# Tuning an antibody Fv against a bacterial DUF86 domain-containing protein

The target was a bacterial DUF86 domain-containing protein.

Target sequence: MSNEELESFEALTGRFARLSDIIIQKVLRYFDVLDLEDTGTVRDRINRAEKKGVIETAEDFIQIRLLRNEIAHEYKSDTIYAIFESVLELTPILLKSIEKIISYSTRYTDPI

Starting Fv, numbered sequentially along each chain: VH: QVQLKESGPGLVAPSQSLSITCTVSGFSVNKYFLSWIRQPPGKGLEWLGVITIVDRIDYNSAFLSRLSISKDNSKSQVFLKMNSLQTDDTAIYYCVRSDGSDGQVWGAGTTVTVSS VL: DVLMTQTPLSLPVSLGDQASISCRSSQSLLDSDGNNLLEWYLQKPGQSPQLLIYKASNRASGVPDRFSGSGSGTDFTLKINRVEAEDLGLYYCFQSLEKSKTFGGGTKLEIK

Backbone model:
Amino acid sequence: MSNEELESFEALTGRFARLSDIIIQKVLRYFDVLDLEDTGTVRDRINRAEKKGVIETAEDFIQIRLLRNEIAHEYKSDTIYAIFESVLELTPILLKSIEKIISYSTRYTDPI
Amino acid sequence: QVQLKESGPGLVAPSQSLSITCTVSGFSVNKYFLSWIRQPPGKGLEWLGVITIVDRIDYNSAFLSRLSISKDNSKSQVFLKMNSLQTDDTAIYYCVRSDGSDGQVWGAGTTVTVSS
Amino acid sequence: DVLMTQTPLSLPVSLGDQASISCRSSQSLLDSDGNNLLEWYLQKPGQSPQLLIYKASNRASGVPDRFSGSGSGTDFTLKINRVEAEDLGLYYCFQSLEKSKTFGGGTKLEIK
């Protein structure tokens, strides 16, 4: 892996990990709190997010969460490319959820 | 429907190798963590290892030198191989799917007896 | 490896009693996010084990609220508020913090 490729890998995986944490652990939880539904597990939170239309499929977000955990582990050369490929595959799904989050959040705004 | 089924040799002689296959349905082996756990007769559970969605493998340190885990997504299978069997390797062997949270699915297990 | 010590080894109860099972780890199970990576499992007679509690205190989906987990660091407790016949079996604690994961020795919950 070239230095340029390694820098791109670290930048992309770092941004993926931070964004997935913000969405799953903060934003989706906050929507559940506002909807008076903050009960159960993280899997229940993801399932509710699918029903709300904030994410397209719960299974994709379960995979995003599993990949986030893998990024936290020590990188070895034999797993670096698999992590990078998975991040590239799942990033569009993660980014698409941002549009849906913004749209869903408008239900909480209270015009005066 | 998500299912996992272990298939092994039943009876194996000491010093031989064990090969167990976990055949899955209802999901891709590349999209979940797959773990191996065993239970010797009258004893507790032992965690053996896990293969992750990026093919990273962790092993129980007591088994590291004689254990290998692999998978074949095209066959929907995960494999456990254990070398240098002894009688205390007699156990029920389970494969387990995990989503890193509470979403676990266990196989029914397969009994392996190591005896001369 | 992390040593997991359960007490008692056998816990005879009457139906309707409260039961309490202790698990102690040889080192802290807190991860860098402040989560205790401690799970509780039940193995009913003739069945595969099932997850009851994850991250020390969260009930898995479908687990009755008479089950509760508590503790932090090295000392953990599983409580069953009103024991029912279906609760009888073998209980295990499990640590998932280290690469080499370990179960406790087990506790048999049985009728007096």

All structures and binding effects described here were predicted by computation, and none is an experimental finding.

## 1. VH position 103

The first mutation, G to N at position 103 in CDR-H3, scored about level with the starting design. Glycine had only grazed the target's R43, and asparagine did no more despite its added side chain. The starting design was kept.

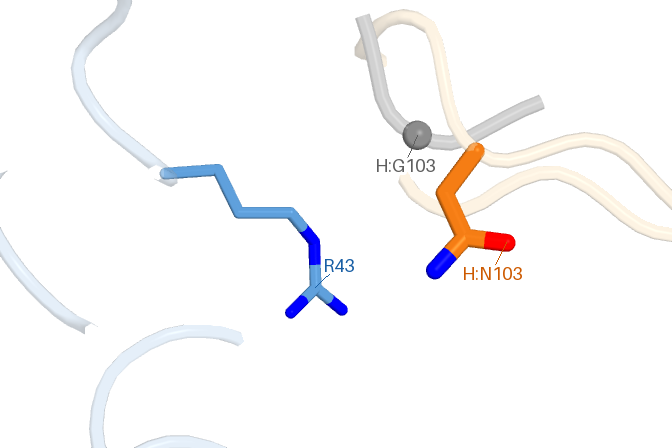
G to N at VH position 103 near target R43, with the old side chain in gray, the new one in orange and target residues in blue. Here and below, any dashes link polar atoms that lie close in one sampled model; the discussion ignores those that don't recur across predictions.

## 2. VH position 56

Changing R to H at position 56 in CDR-H2 gave a variant that scored below the starting design. VH R56 had formed a salt bridge with target E70, and had both hydrogen-bonded to and rested against target H73. Histidine is shorter and mostly uncharged at neutral pH, so it probably could not replace that bridge. No reliable binding arrangement was predicted, and arginine stayed.

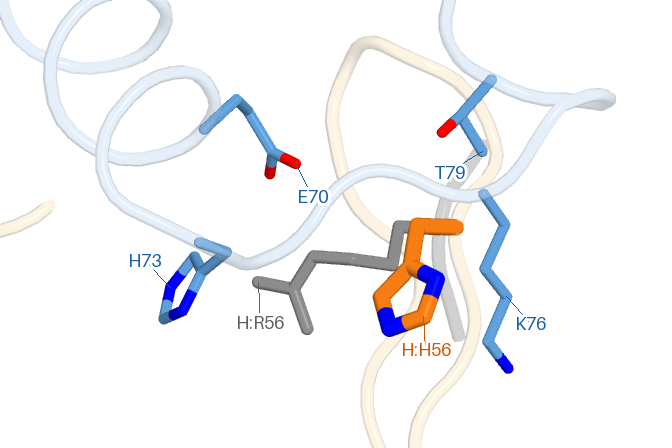
R to H at VH position 56, with target E70, H73, K76 and T79.

## 3. VH positions 31 and 103

This variant combined K to P at position 31 in CDR-H1 with G to D at position 103, and it scored below the starting design. VH K31 had lain against target Q63, while G103 had been at the fringe of target R43. The variant could not be placed on the target with confidence, leaving no new contacts to interpret. Both substitutions restrict the backbone, but neither could be singled out as the cause. Both were dropped.

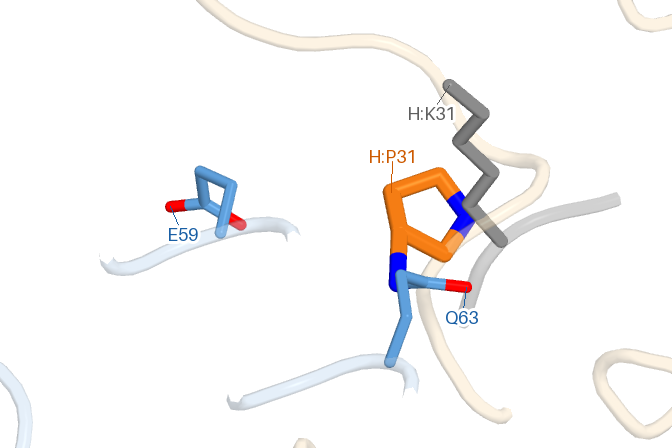
K to P at VH position 31, with target E59 and Q63.

## 4. VH position 31

On its own, K to I at position 31 also scored below the starting design. The lysine had packed against target Q63, whereas the isoleucine variant's position on the target was uncertain. A long, flexible side chain with a charged tip may suit this polar neighbor better than a branched hydrocarbon does. Lysine was retained.

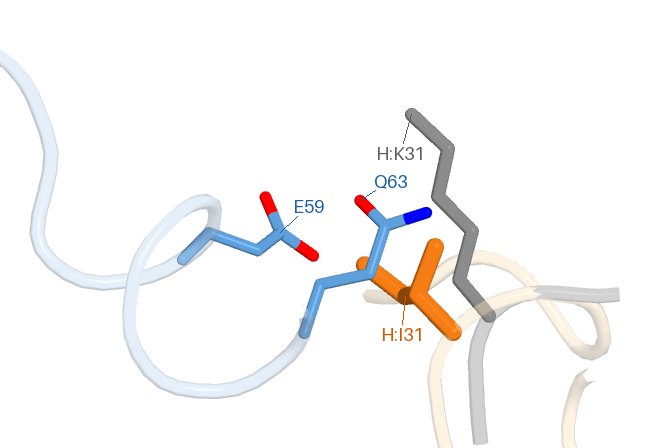
K to I at VH position 31, with target E59 and Q63.

## 5. VH position 100 and VL position 60

G to L at VH position 100 in CDR-H3 was paired with A to L at VL position 60 in CDR-L2. The variant scored far above the starting design and became the best design so far, carrying both mutations forward.

VH G100 had merely brushed target R65 and L66, but leucine packed against target V42, R43 and R65. Arginine has a hydrocarbon stretch beneath its charged tip, which can make a good partner for a nonpolar residue. Nearby, VH D99 gained packing with target L66, and VH D102 gained packing and a salt bridge with target R43. An unfavorable approach between the positive charges of VL K55 and target R65 also disappeared.

VL position 60 had no consistent target contact before or after. That made VH L100 the likelier source of the gain, although this variant did not separate the two mutations.

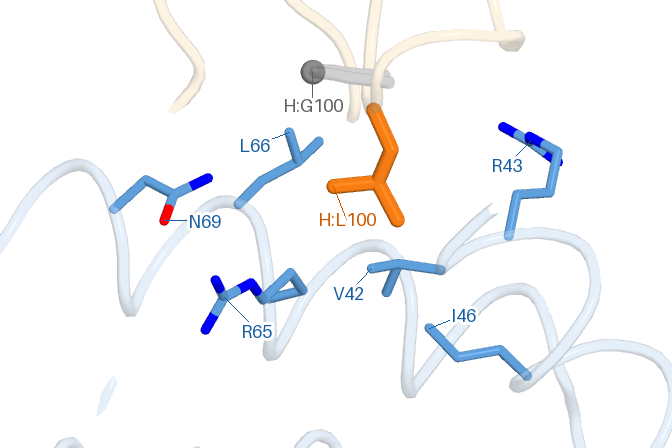
G to L at VH position 100, with target V42, R43, I46, R65, L66 and N69.

## 6. VH position 100 and VL position 61

Next came L to T at VH position 100 together with S to G at VL position 61 in CDR-L2, which scored far below the best design so far. Threonine hydrogen-bonded to target R65 and leaned on N69, but gave up leucine's packing against V42, R43 and R65. VL position 61 lost its faint contact with target D44.

Even relief of a like-charge approach between VH D102 and target D44 did not compensate. The lost nonpolar packing was a plausible cause, though the VL mutation may have contributed. Neither was kept.

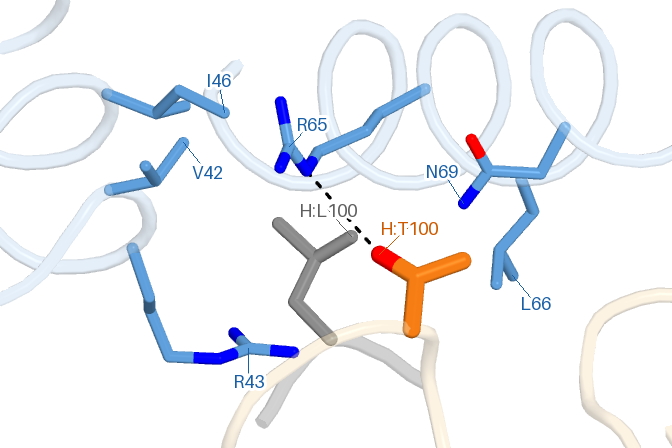
L to T at VH position 100, with target V42, R43, I46, R65, L66 and N69.

## 7. VH positions 58 and 103

With D to N at position 58 in CDR-H2 and G to A at position 103, the design scored far below the best design so far. VH D58 had made no lasting contact with the target, and G103 had hardly reached target R43. The variant yielded no dependable complex, and those sparse contacts did not explain why. Both mutations were discarded.

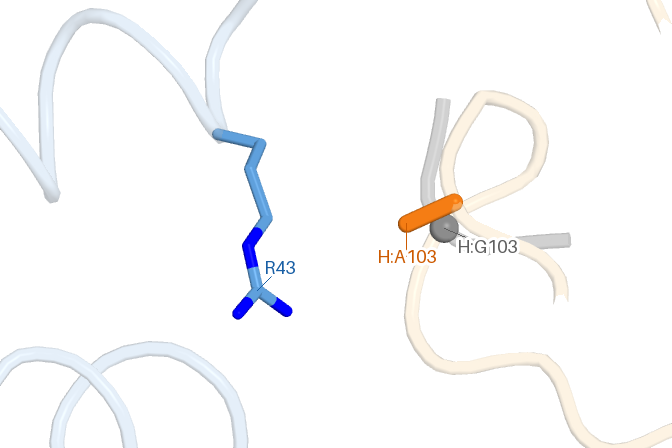
G to A at VH position 103, with target R43.

## 8. VH position 103

G to N at position 103 was tried again, now alongside VH L100 and VL L60. It scored above the best design so far and took its place.

This time asparagine packed against target R43, which glycine had only skimmed. Like-charge approaches disappeared between VH R97 and target R43, and between VH D102 and target D44. VH L100 left target V42 and now sat against I62, R65 and L66.

The same mutation had made little difference in variant 1. The intervening mutations had probably positioned CDR-H3 so that asparagine could reach R43, a reminder that a mutation's value depends on its surroundings.

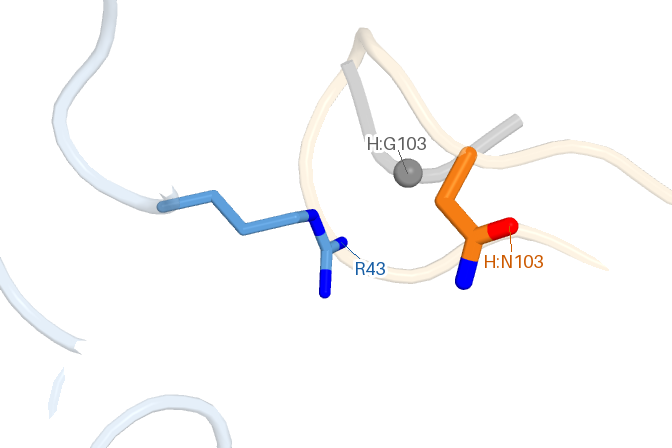
G to N at VH position 103, with target R43.

## 9. VH position 52

T to H at position 52 in CDR-H2 scored far below the best design so far. Like threonine, histidine hydrogen-bonded to and packed against target E70, so the differences lay among its neighbors. VH F33 lost its packing with E70, VH I53 traded target L67 for E70, and VH R56 gained a hydrogen bond to the backbone of target E74.

The bulkier ring may have preserved its own contacts while disturbing the fit around it. Threonine stayed.

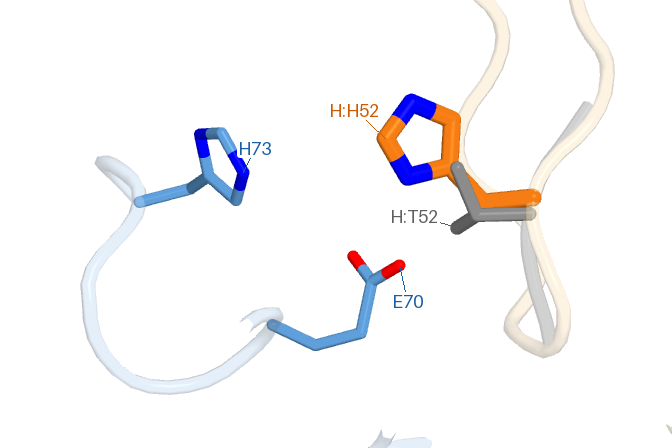
T to H at VH position 52, with target E70 and H73.

## 10. VH position 100

A variant with L to E at position 100 scored far below the best design so far. Glutamate formed a salt bridge with target R65 but lost leucine's packing against I62, R65 and L66, and VL K55 again came close to the like charge of R65. Pairing opposite charges apparently could not make up for covering this largely nonpolar patch, so leucine remained.

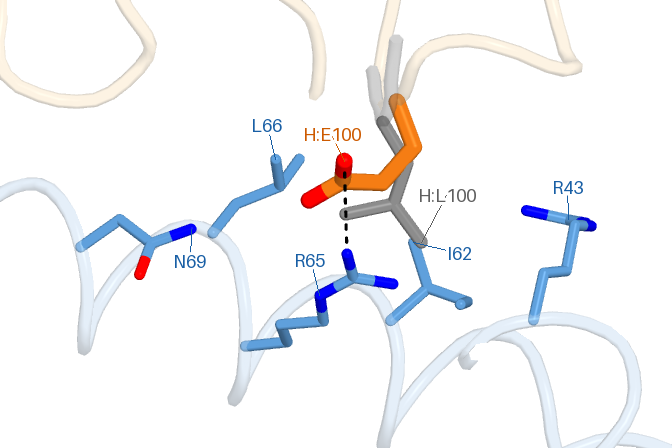
L to E at VH position 100, with target R43, I62, R65, L66 and N69.

## 11. VH positions 52 and 100

Combining T to H at position 52 with L to Y at position 100 scored far below the best design so far. The Fv shifted on the target, and tyrosine lay against target N69 instead of I62, R65 and L66.

VH H52 kept its contacts with target E70, and VH I53 gained packing and a backbone hydrogen bond there. However, I53 lost target L67, VH V54 lost E70, and the salt bridge from VH R56 to E70 broke. VH R97 also moved back near the like charge of target R43. Because H52 alone had already been costly, tyrosine's share of the loss was unclear. Neither mutation was adopted.

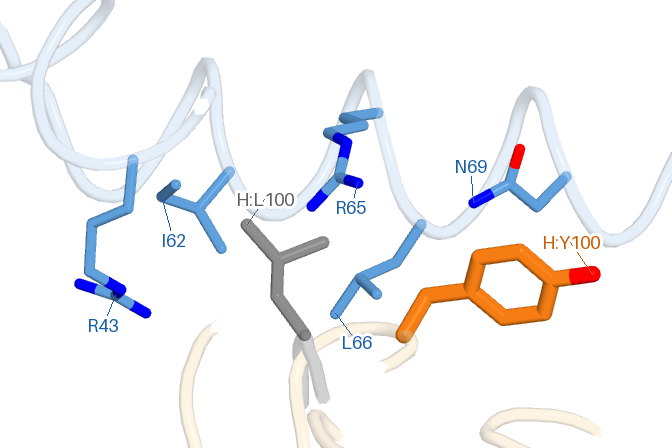
L to Y at VH position 100, with target R43, I62, R65, L66 and N69.

## 12. VH position 100

The single mutation L to W at position 100 scored far below the best design so far. Tryptophan still packed against target R65 and L66 but no longer reached I62. Being hydrophobic was evidently not enough, and the broad, rigid ring probably fitted this surface less well than leucine's compact branches. Leucine was kept.

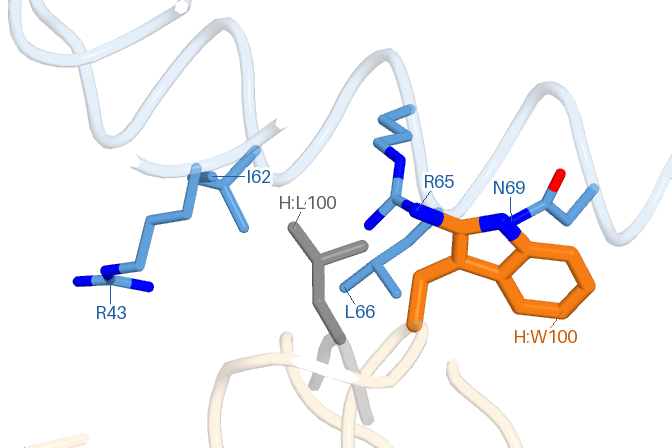
L to W at VH position 100, with target R43, I62, R65, L66 and N69.

## 13. VH position 52 and VL position 54

T to P at VH position 52, made with Y to S at framework position 54 of VL, scored far below the best design so far. VH T52 had hydrogen-bonded to and packed against target E70, and VL Y54 had rested on target T41. Proline cannot donate a hydrogen bond, and serine lacks tyrosine's ring, so either could have mattered. No trustworthy binding arrangement emerged, and both were dropped.

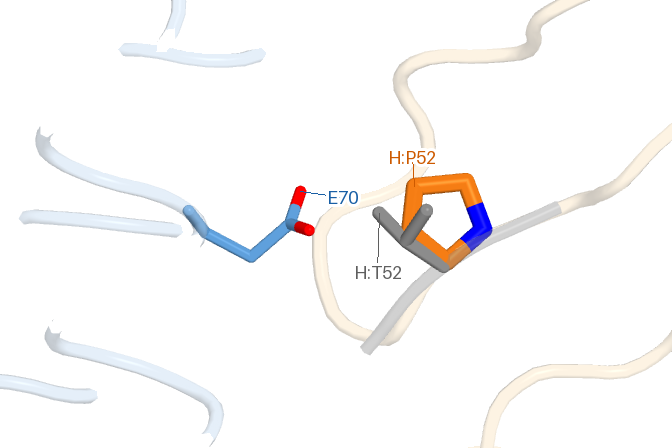
T to P at VH position 52 near target E70, with the variant overlaid on the earlier design's pose.

## 14. VH positions 100 and 103

This variant carried L to D at position 100 and N to A at position 103, and scored far below the best design so far. Aspartate packed against and formed a salt bridge with target R65, and hydrogen-bonded to N69, but it left I62 and L66. Alanine only grazed target R43, where asparagine had packed. Both mutations gave up packing, so the loss could not be assigned to either, and neither was retained.

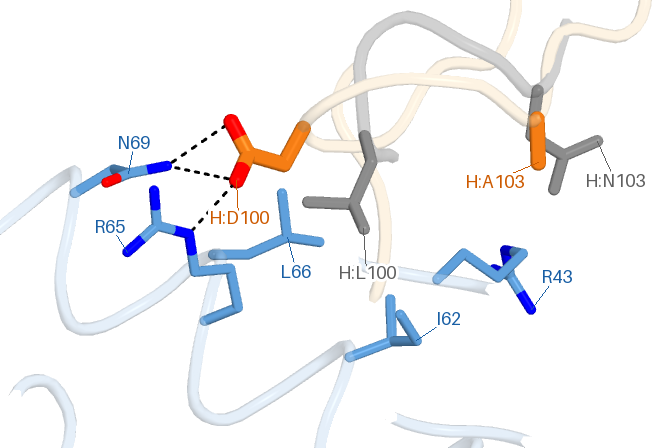
L to D at VH position 100 and N to A at VH position 103, with target R43, I62, R65, L66 and N69.

## 15. VH position 100 and VL position 54

Pairing L to D at VH position 100 with Y to R at VL position 54 scored far below the best design so far. Aspartate again formed a salt bridge with target R65 and a hydrogen bond with N69. It kept packing against L66 but not I62 or R65. VL R54 made no stable contact to replace tyrosine's with target T41, and VH D102 stopped packing against target R43.

The result echoed that of glutamate at position 100, though the VL mutation may have shared the cost. Both were discarded.

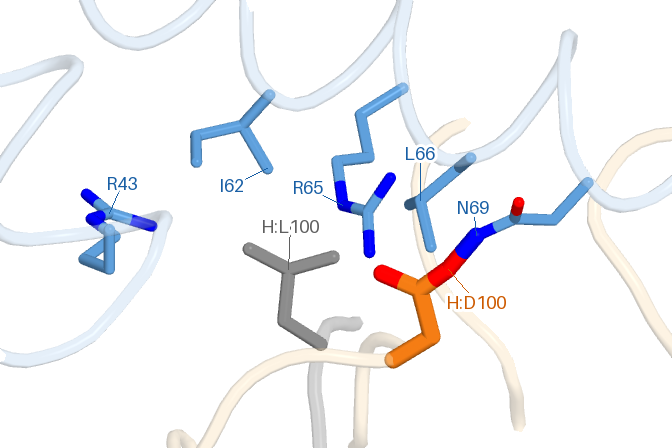
L to D at VH position 100, with target R43, I62, R65, L66 and N69.

## The resulting design

Variant 8 was the best overall, scoring far above the starting design with a confidently predicted interface. It carried G to L at VH position 100, G to N at VH position 103 and A to L at VL position 60.

Final sequence: VH: QVQLKESGPGLVAPSQSLSITCTVSGFSVNKYFLSWIRQPPGKGLEWLGVITIVDRIDYNSAFLSRLSISKDNSKSQVFLKMNSLQTDDTAIYYCVRSDLSDNQVWGAGTTVTVSS VL: DVLMTQTPLSLPVSLGDQASISCRSSQSLLDSDGNNLLEWYLQKPGQSPQLLIYKASNRLSGVPDRFSGSGSGTDFTLKINRVEAEDLGLYYCFQSLEKSKTFGGGTKLEIK

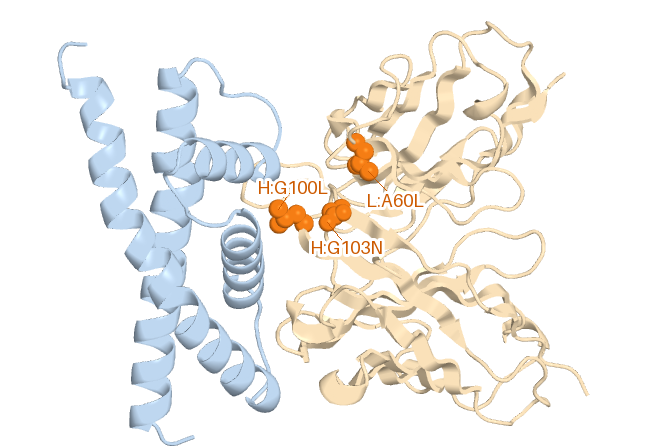
The whole final complex, with the target in pale blue, the binder in pale orange and side chains that differ from the start as orange spheres.

## What this target wants from a binder

The predictions favored a medium-sized aliphatic side chain at VH position 100, covering target I62, R65 and L66. Every variant that replaced this leucine lost its full packing pattern and scored far below it, with glutamate and tryptophan each doing so alone. A salt bridge or hydrogen bond to R65 never made up the difference.

Acidic side chains were better placed at target R43, where VH D99 and D102 formed salt bridges. VH N103 added packing there, but helped only after the two leucines had been introduced. No direct role emerged for VL L60.

Around target E70, the predictions favored a small hydrogen-bond donor at VH position 52 and a long, positive side chain at VH position 56, which also reached target H73. Histidine was a poor substitute at either. Lysine was preferred at VH position 31, where it packed against target Q63 and made a backbone hydrogen bond to it in the final design.

VH F33, I53 and V54 supplied nonpolar packing across target L66, L67, E70, A82 and I83, although they were never varied. VL Y54 rested on target T41 and was changed only in unsuccessful pairs. Overall, the predictions favored preserving this packing, keeping like charges apart, and avoiding bulky rings or new polar bonds that come at the expense of a close fit.